# Substitutions in a nanobody directed at a fungal TUDOR domain protein

The surface covered by the binder comprised a short helical turn, a neighboring strand and several loops, mixing hydrophobic side chains with charged ones. It belonged to the hypervirulence associated protein TUDOR domain-containing protein from leotiomyceta, and the binder was a nanobody (VHH). All structures and changes in binding described here were computed, not measured.

Target sequence: MSASANTQSNTVVFSKEGDRPYVTPYVHKPTFRVGDPVYLLNSDGSREGPYEIASLPSAGKCTLSSGSGQPIRNGDEIGTDWVESA

Starting nanobody: QVQLVETGGGLVQTGGSLRLSCKASGRTSSILAMGWFRQAPGKERDFVAKILLVIGRTTYADSVKGRFTISRDNASNMVYLLMNNLKPEDTAVYYCAAGVEPYSPFYEEEDYDYWGQGTQVTVSS

A model of the two together, with the target as the first chain:
Amino acid sequence: MSASANTQSNTVVFSKEGDRPYVTPYVHKPTFRVGDPVYLLNSDGSREGPYEIASLPSAGKCTLSSGSGQPIRNGDEIGTDWVESA
Amino acid sequence: QVQLVETGGGLVQTGGSLRLSCKASGRTSSILAMGWFRQAPGKERDFVAKILLVIGRTTYADSVKGRFTISRDNASNMVYLLMNNLKPEDTAVYYCAAGVEPYSPFYEEEDYDYWGQGTQVTVSS
């Protein structure tokens, strides 16, 4: 079973220093946008949600809200590897 | 607590392969992710790869994608880094790291709580 589902989507792009990626469906997982529906993946493999991306404060981090706007986990920043598109 | 021990480093020719191993022992049930970093002489310690242990999701630095593979053996508390098509710029001390913080991005050194002593990888031309 491939755990790199985000990474493997098809083409792996190896960046060169200073060069643009030469193709990019940059296989590193798709970028999330505010409002995107997601599930939160728990450490035991279970999923919570669906929720929405509420903010993207920095690369690799997000915050989540419920459909009613309630902050999930008190609005704590969550690594984006812990979410998947709904 | 958690102890991490790396093995598998050594000297290899350009284009060669090595597999690094990291054995976790102690209170390993708290570990949510394991990863590899490397530090070349005179440089900062850089992220190489990580795996979220139960989910199995992997992430790689761009410089190693397609050449390196991180994997885990659930039965043995082992994490591996298979390094193919090695280049002189891969020469570094490689460190295994383990993190316990839920929902951490596990991207920066500061995201990881436990570290091994490192194993030297030298790639000669």
């Amino acid at each position: 079973m491939s755990a790199s589902a985000n990474t493997q989507s098809n083409t792996v792009v190896f960046s060169k220093e200073g060069d643009r990626p030469y193709v990019t469906p940059y296989v590193h997982k798709p970028t999330f946008r505010v409002g995107d529906p997601v599930y939160l993946l728990n450490s035991d493999g279970s999923r919570e949600g669906p929720y929405e991306i509420a903010s993207l404060p920095s690369a690799g981090k997000c915050t989540l809200s419920s459909g009613s706007g309630q902050p999930i986990r008190n609005g704590d920043e969550i690594g984006t590897d812990w979410v998947e598109s709904a | 607590q958690v102890q991490l021990v790396e093995t598998g480093g050594g000297l290899v020719q350009t284009g060669g392969s090595l597999r690094l191993s990291c054995k976790a022992s102690g209170r390993t049930s708290s570990i949510l992710a394991m990863g590899w970093f490397r530090q070349a002489p005179g440089k900062e310690r850089d992220f190489v790869a990580k795996i979220l242990l139960v989910i199995g999701r992997t992430t790689y630095a761009d410089s190693v994608k397609g050449r390196f593979t991180i994997s885990r053996d659930n039965a043995s508390n082992m994490v591996y880094l298979l390094m193919n098509n090695l280049k002189p710029e891969d020469t570094a001390v490689y460190y295994c790291a383990a993190g316990v913080e839920p929902y951490s991005p596990f991207y920066e050194e500061e995201d990881y709580d436990y570290w091994g002593q490192g194993t030297q990888v030298t790639v000669s031309s």

Residues are numbered sequentially along each chain, without an antibody numbering scheme. In the starting model, CDR2 and CDR3 met the target around D81 and W82 of its helical turn, and binder K50 formed a salt bridge with D81. Each candidate was made from the best design so far, the incumbent, and compared with it.

## 1. G56M + R57H

In CDR2, G56 had no steady contact, whereas R57 lay against target D81 and hydrogen-bonded to the backbone of D81 and V83. Introduced into the binder, G56M + R57H compromised the predicted affinity. The candidate could not be placed reliably on the target. Histidine probably lacked arginine's reach, although replacing the flexible glycine may also have strained the loop.

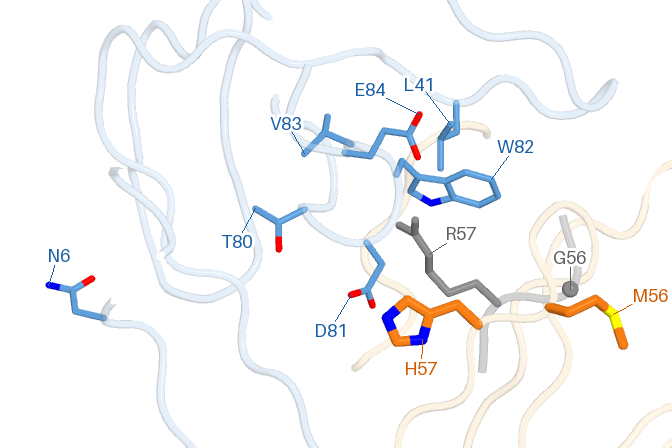
G56M + R57H near target D81, W82 and V83, with old side chains in gray, new ones in orange and target residues in blue. The close-ups each come from a single predicted structure, whose polar contacts are dashed; a bond that most other predictions lack is treated as absent in the text.

## 2. F106S + Y107F

In CDR3, F106 rested against target W82, and Y107 had no steady partner. F106S + Y107F was expected to lower affinity for the target. S106 made no lasting contact, F107 met target G60, and the binder shifted, losing the hydrogen bond from its T59 to target D81. Removing a ring from beside the tryptophan was a plausible cause.

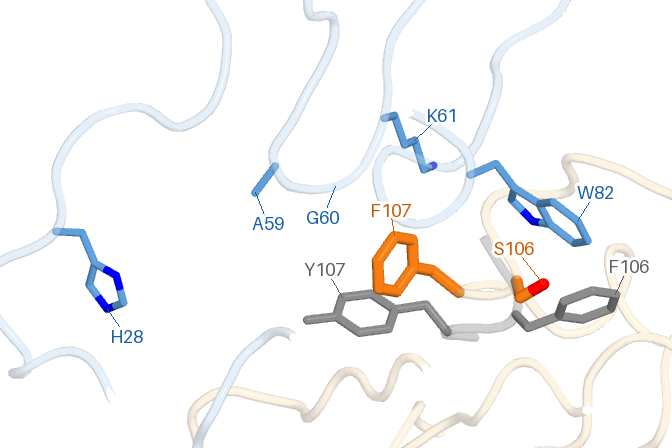
F106S + Y107F near target G60, K61 and W82.

## 3. T59N

T59 of CDR2 hydrogen-bonded to target D81. When T59N was modeled, it appeared to leave binding unaffected. In an adjusted pose, N59 only grazed target K29 and D81, suggesting that this hydrogen bond was dispensable. The substitution was not kept.

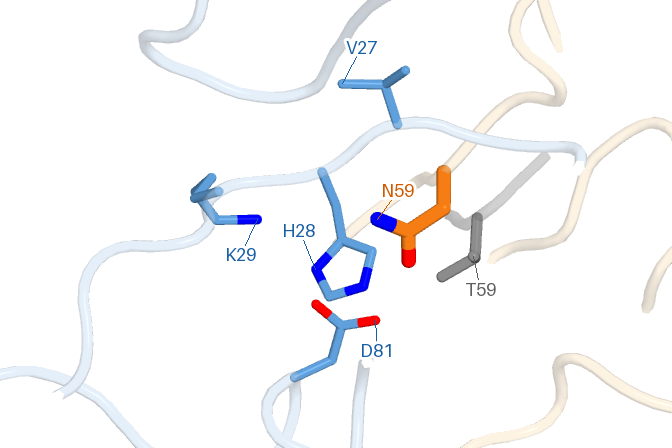
T59N near target K29 and D81.

## 4. V54L + F106Y

V54 of CDR2 lay against target S43 and D44, and F106 against W82. Together, V54L + F106Y gave a weaker predicted affinity. The binder moved, L54 retained only S43, and Y106 scarcely reached W82. Binder Y107 gained hydrogen bonds to target K29 and D81, but these apparently did not make up for the poorer packing.

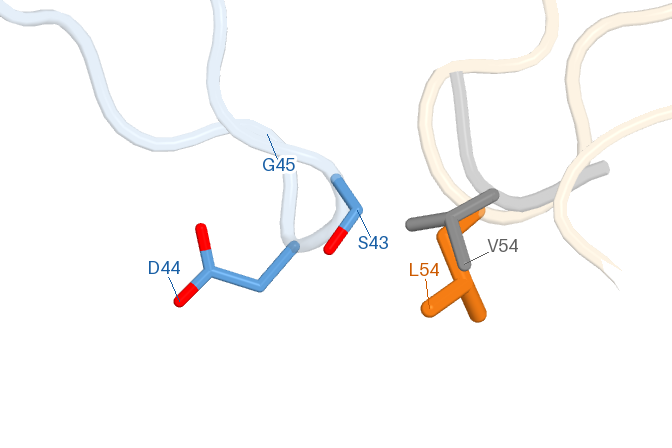
V54L near target S43, D44 and G45.

## 5. R57I + P105H

R57 engaged the target backbone at D81 and V83, while P105 of CDR3 sat against target K61 and G79. R57I + P105H was expected to reduce affinity. No dependable binding geometry emerged. An isoleucine side chain cannot donate hydrogen bonds, which offered one explanation, but the histidine's share remained unknown.

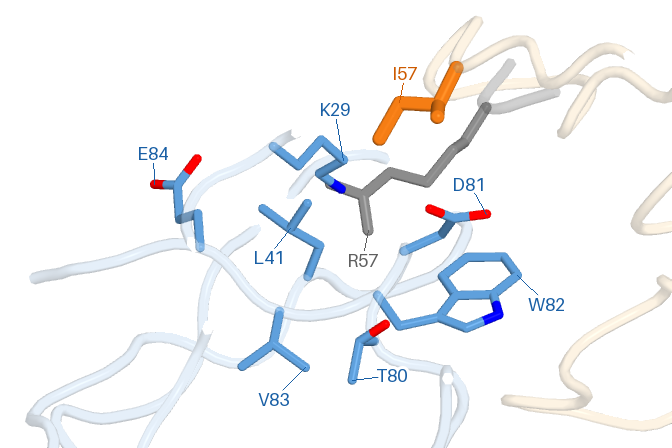
R57I near target D81, W82 and V83.

## 6. R57H + Y103L

This candidate altered R57, beside target D81, and Y103 of CDR3. The tyrosine nestled among target L40, R73, I78 and W82, hydrogen-bonded to N42, and paired backbone to backbone with G79. In the model, R57H + Y103L appeared to impair binding severely, and the binder's position was uncertain. The drop exceeded that of candidate 1, which also carried R57H, hinting that leucine was a poor substitute for the broad ring.

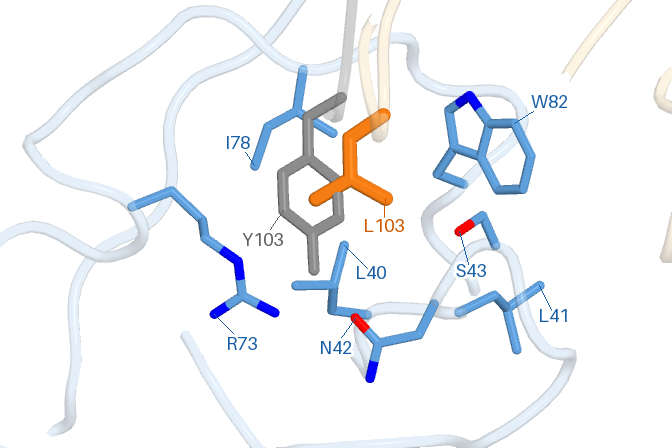
Y103L near target L40, N42, R73, I78 and W82.

## 7. V54H + G56V

V54 touched the target loop at S43 and D44, and nearby G56 had no regular partner. With V54H + G56V, the computed affinity was compromised. In the shifted complex, H54 touched only S43 and V56 added no contact. As in candidate 4, a larger residue at 54 had lost D44, so the compact valine may have fitted best, although neither candidate tested that position alone.

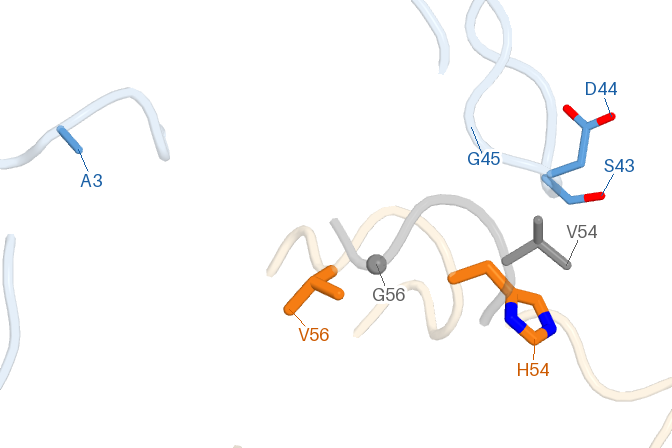
V54H + G56V near target S43, D44 and G45.

## 8. R57D + Y103D

R57 bonded to the target backbone at D81 and V83, and Y103 occupied the patch around L40, I78 and W82. R57D + Y103D was expected to lower affinity sharply. The model yielded no trustworthy arrangement. Both substitutions were chemically suspect, since one would bring a negative charge toward target D81 and the other would put a charge on a largely hydrophobic surface.

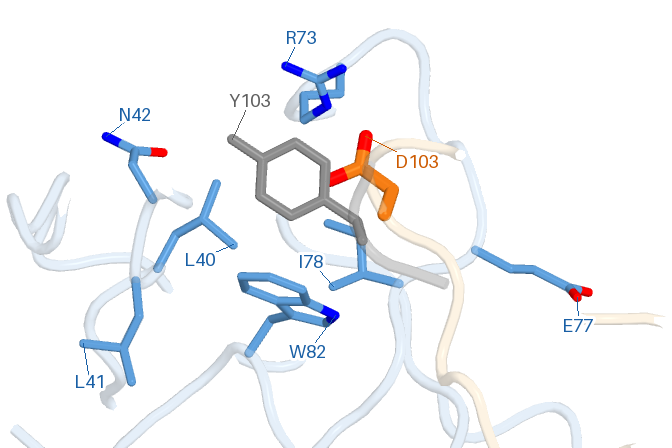
Y103D, overlaid on the incumbent's pose, near target L40, R73, I78 and W82.

## 9. M34T + E101D

Neither M34 of CDR1 nor E101 of CDR3 touched the target consistently. Modeling M34T + E101D indicated impaired binding, with no well-defined placement. Direct contacts did not explain this. Position 34 usually points into a nanobody's core, so the loops may have lost support. The starting design remained the incumbent.

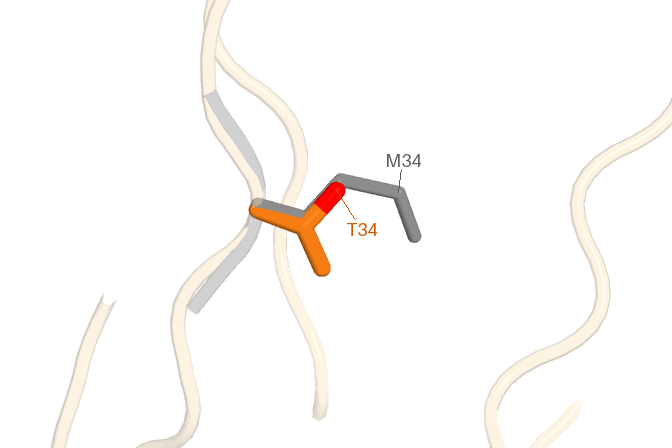
M34T, overlaid on the incumbent's pose, with no target residue near enough to be drawn.

## 10. P105G + E108D

P105 contacted target K61 and G79, while E108, farther along CDR3, had no steady partner. Introducing P105G + E108D gave a poorer predicted affinity. The pose changed, G105 merely brushed G79, D108 remained unengaged, and binder F106 came away from target W82. Glycine may have left the loop too flexible to hold that neighboring ring in place.

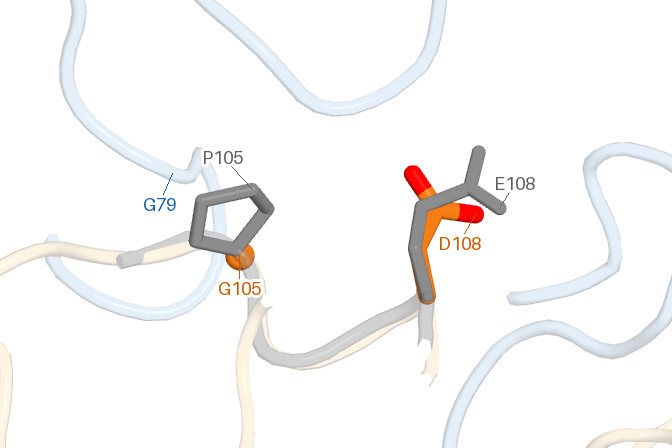
P105G + E108D near target G79, with the incumbent overlaid on the candidate's pose.

## 11. L32V + Y103F

L32 of CDR1 only skimmed target S43. Y103 lay among target L40, R73, I78 and W82, with a hydrogen bond to N42. L32V + Y103F was expected to raise affinity greatly, and the candidate became the incumbent.

As the binder resettled, V32 fitted against target S43 and W82. F103 kept the tyrosine's packing and its backbone bond to G79, and now simply rested against N42. The hydroxyl was evidently unnecessary, and the shorter valine may have allowed a closer approach, but the gain could not be assigned to either substitution alone.

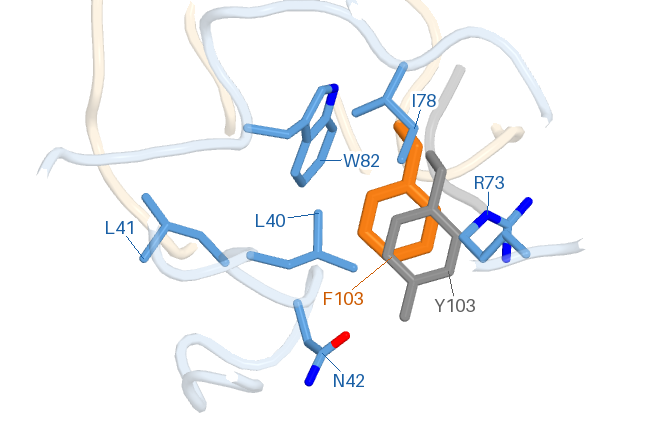
Y103F near target L40, N42, R73, I78 and W82.

## 12. F103W

F103 now filled the patch formed by target L40, N42, R73, I78 and W82. When modeled, F103W appeared to leave binding essentially unchanged. With a shift in pose, the indole kept most of that packing and the G79 backbone bond, and hydrogen-bonded to the backbone of target L41. The site seemed to accept a larger ring without rewarding it, and F103 stayed.

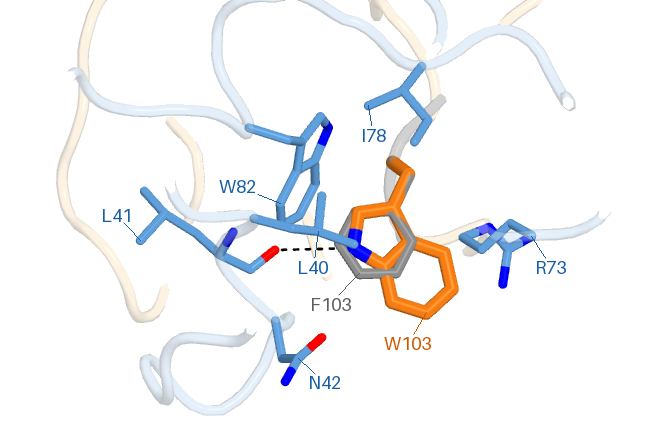
F103W near target L40, L41, R73, I78 and W82.

## 13. S104F

S104 of CDR3 hydrogen-bonded to target W82 through its own backbone. Introduced into the binder, S104F improved the predicted affinity and was carried forward. The backbone bond persisted, the pose shifted, and binder P102 came against target S43. Because the phenyl ring gained no steady target contact, its benefit was probably indirect, perhaps through the shape of CDR3.

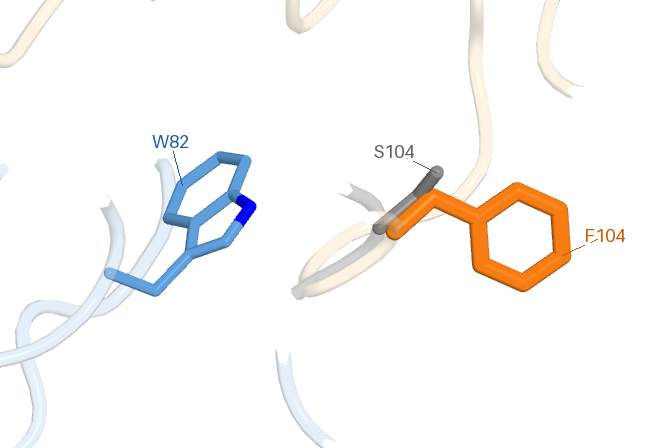
S104F beside target W82.

## 14. P105S + Y107V

In this incumbent, P105 lay against target K61 and G79, and Y107 had come to hydrogen-bond with D81. P105S + Y107V was expected to raise affinity, and both substitutions were retained.

S105 kept only K61 and V107 had no steady contact, but the binder repositioned. Its E108 formed a salt bridge with target K61, the backbone of its T58 bonded to target K29, and its P102 moved from target S43 to W82. The advantage seemed to come from these neighboring interactions, though either substitution could have enabled them.

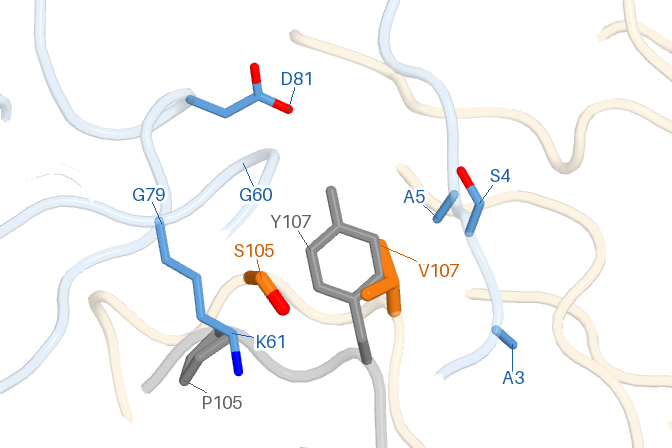
P105S + Y107V near target K61, G79 and D81.

## 15. F104Y + S105D

F104 held the backbone bond to target W82, and S105 touched K61. In the model, F104Y + S105D appeared to leave binding about the same. Both contacts survived a shift in pose. Although aspartate might be expected to attract the lysine, D105 lay against it without forming a salt bridge. The incumbent stood.

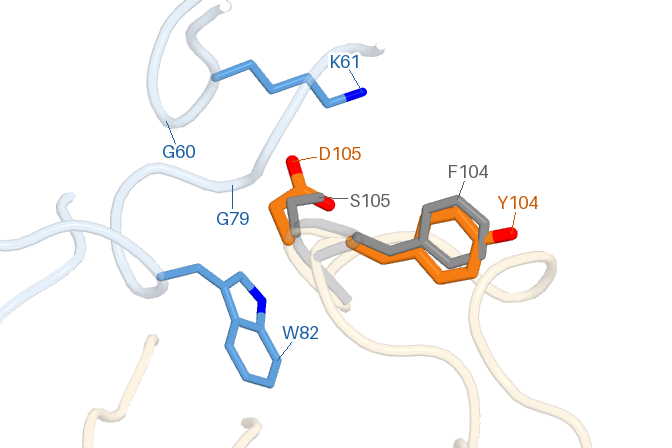
F104Y + S105D near target K61, G79 and W82.

## 16. V32Y + L52V

V32 contacted target S43 and W82, and L52 of CDR2 lay across D81 and W82. Combined, V32Y + L52V severely compromised the computed affinity. Y32 kept both partners, but V52 no longer reached D81, and the hydrogen bonds from binder T58 to target K29 and binder T59 to target D81 disappeared. Extra bulk at 32, reduced reach at 52, or both probably disturbed the seating of CDR2.

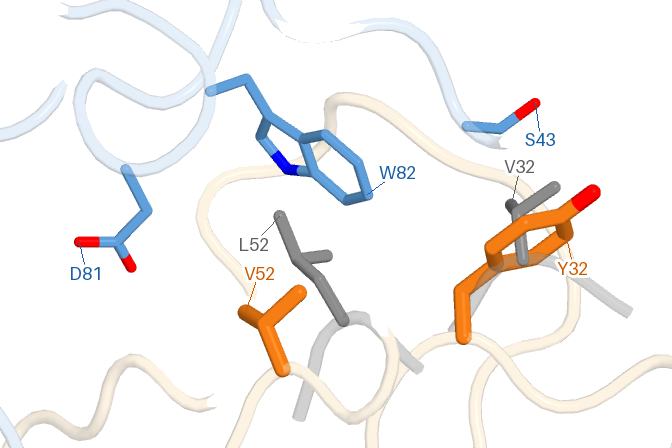
V32Y + L52V near target S43, D81 and W82.

## 17. E101K

E101 of CDR3 made only glancing contact with target R73. E101K was expected to leave affinity intact. The pose shifted and K101 had no steady partner. Tolerance of a charge reversal suggested that the glutamate contributed little, and the substitution was not adopted.

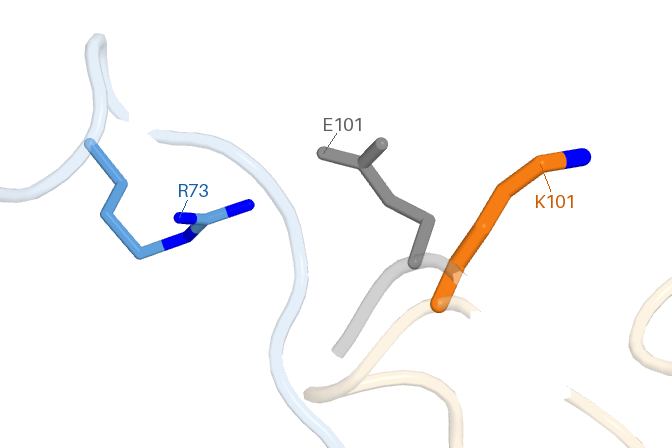
E101K near target R73.

## 18. F104Y

F104 engaged target W82 through a backbone hydrogen bond. Modeled alone, F104Y appeared to have no appreciable effect on binding, and F104 was kept. Y104 preserved the bond, as would be expected of a main-chain interaction. Taken with candidate 15, this implied that S105D had also been roughly neutral.

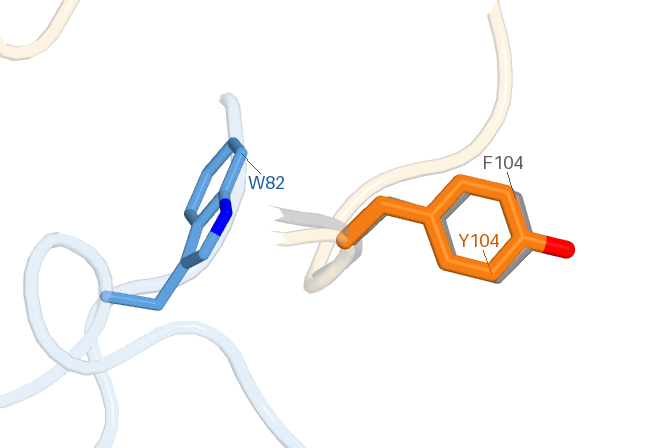
F104Y beside target W82.

## The resulting design

The best design overall was candidate 14, which differed from the start by L32V + Y103F + S104F + P105S + Y107V. Its interface was modeled with confidence, and it was predicted to bind far better than the starting nanobody.

Final nanobody: QVQLVETGGGLVQTGGSLRLSCKASGRTSSIVAMGWFRQAPGKERDFVAKILLVIGRTTYADSVKGRFTISRDNASNMVYLLMNNLKPEDTAVYYCAAGVEPFFSFVEEEDYDYWGQGTQVTVSS

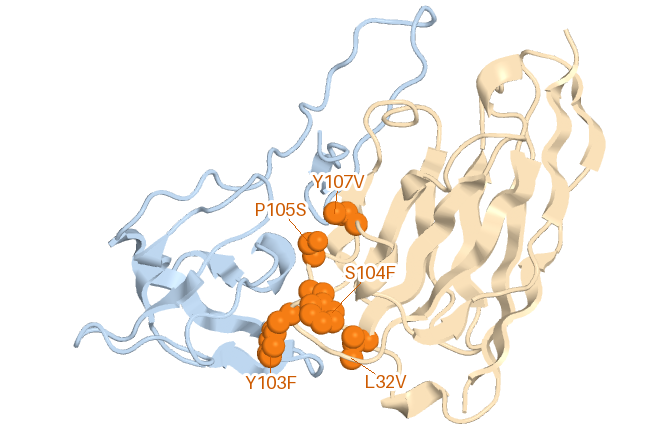
The whole final complex, with the target in pale blue, the binder in pale orange and the side chains that differ from the start as orange spheres.

## What the target wants from a binder

The predictions favored surrounding target W82 with hydrophobic side chains, supplied by binder V32, L52, I55, P102, F103 and F106. Position 103 also covered target L40, R73 and I78, where phenylalanine and tryptophan served about equally. At 104, phenylalanine or tyrosine was preferred to serine, apparently for an indirect reason, while the backbones of 103 and 104 bonded to target G79 and W82.

Around target D81, the favored designs kept binder K50 for its salt bridge and R57 for its long reach to the backbone. Compact V54 suited the target's S43 and D44 loop. Near target K61, serine or aspartate at 105 worked alongside V107, with E108 providing a salt bridge. Binder positions 59 and 101 each tolerated a different polar or charged residue.

The predictions disfavored candidates that replaced R57 or F106, removed the ring at 103, enlarged V54, put glycine at 105, or combined a bulky residue at 32 with a shorter one at 52. M34T + E101D was also unfavorable, despite lacking steady target contacts to lose. These warnings all came from paired substitutions, so they applied more firmly to the combinations than to any one residue.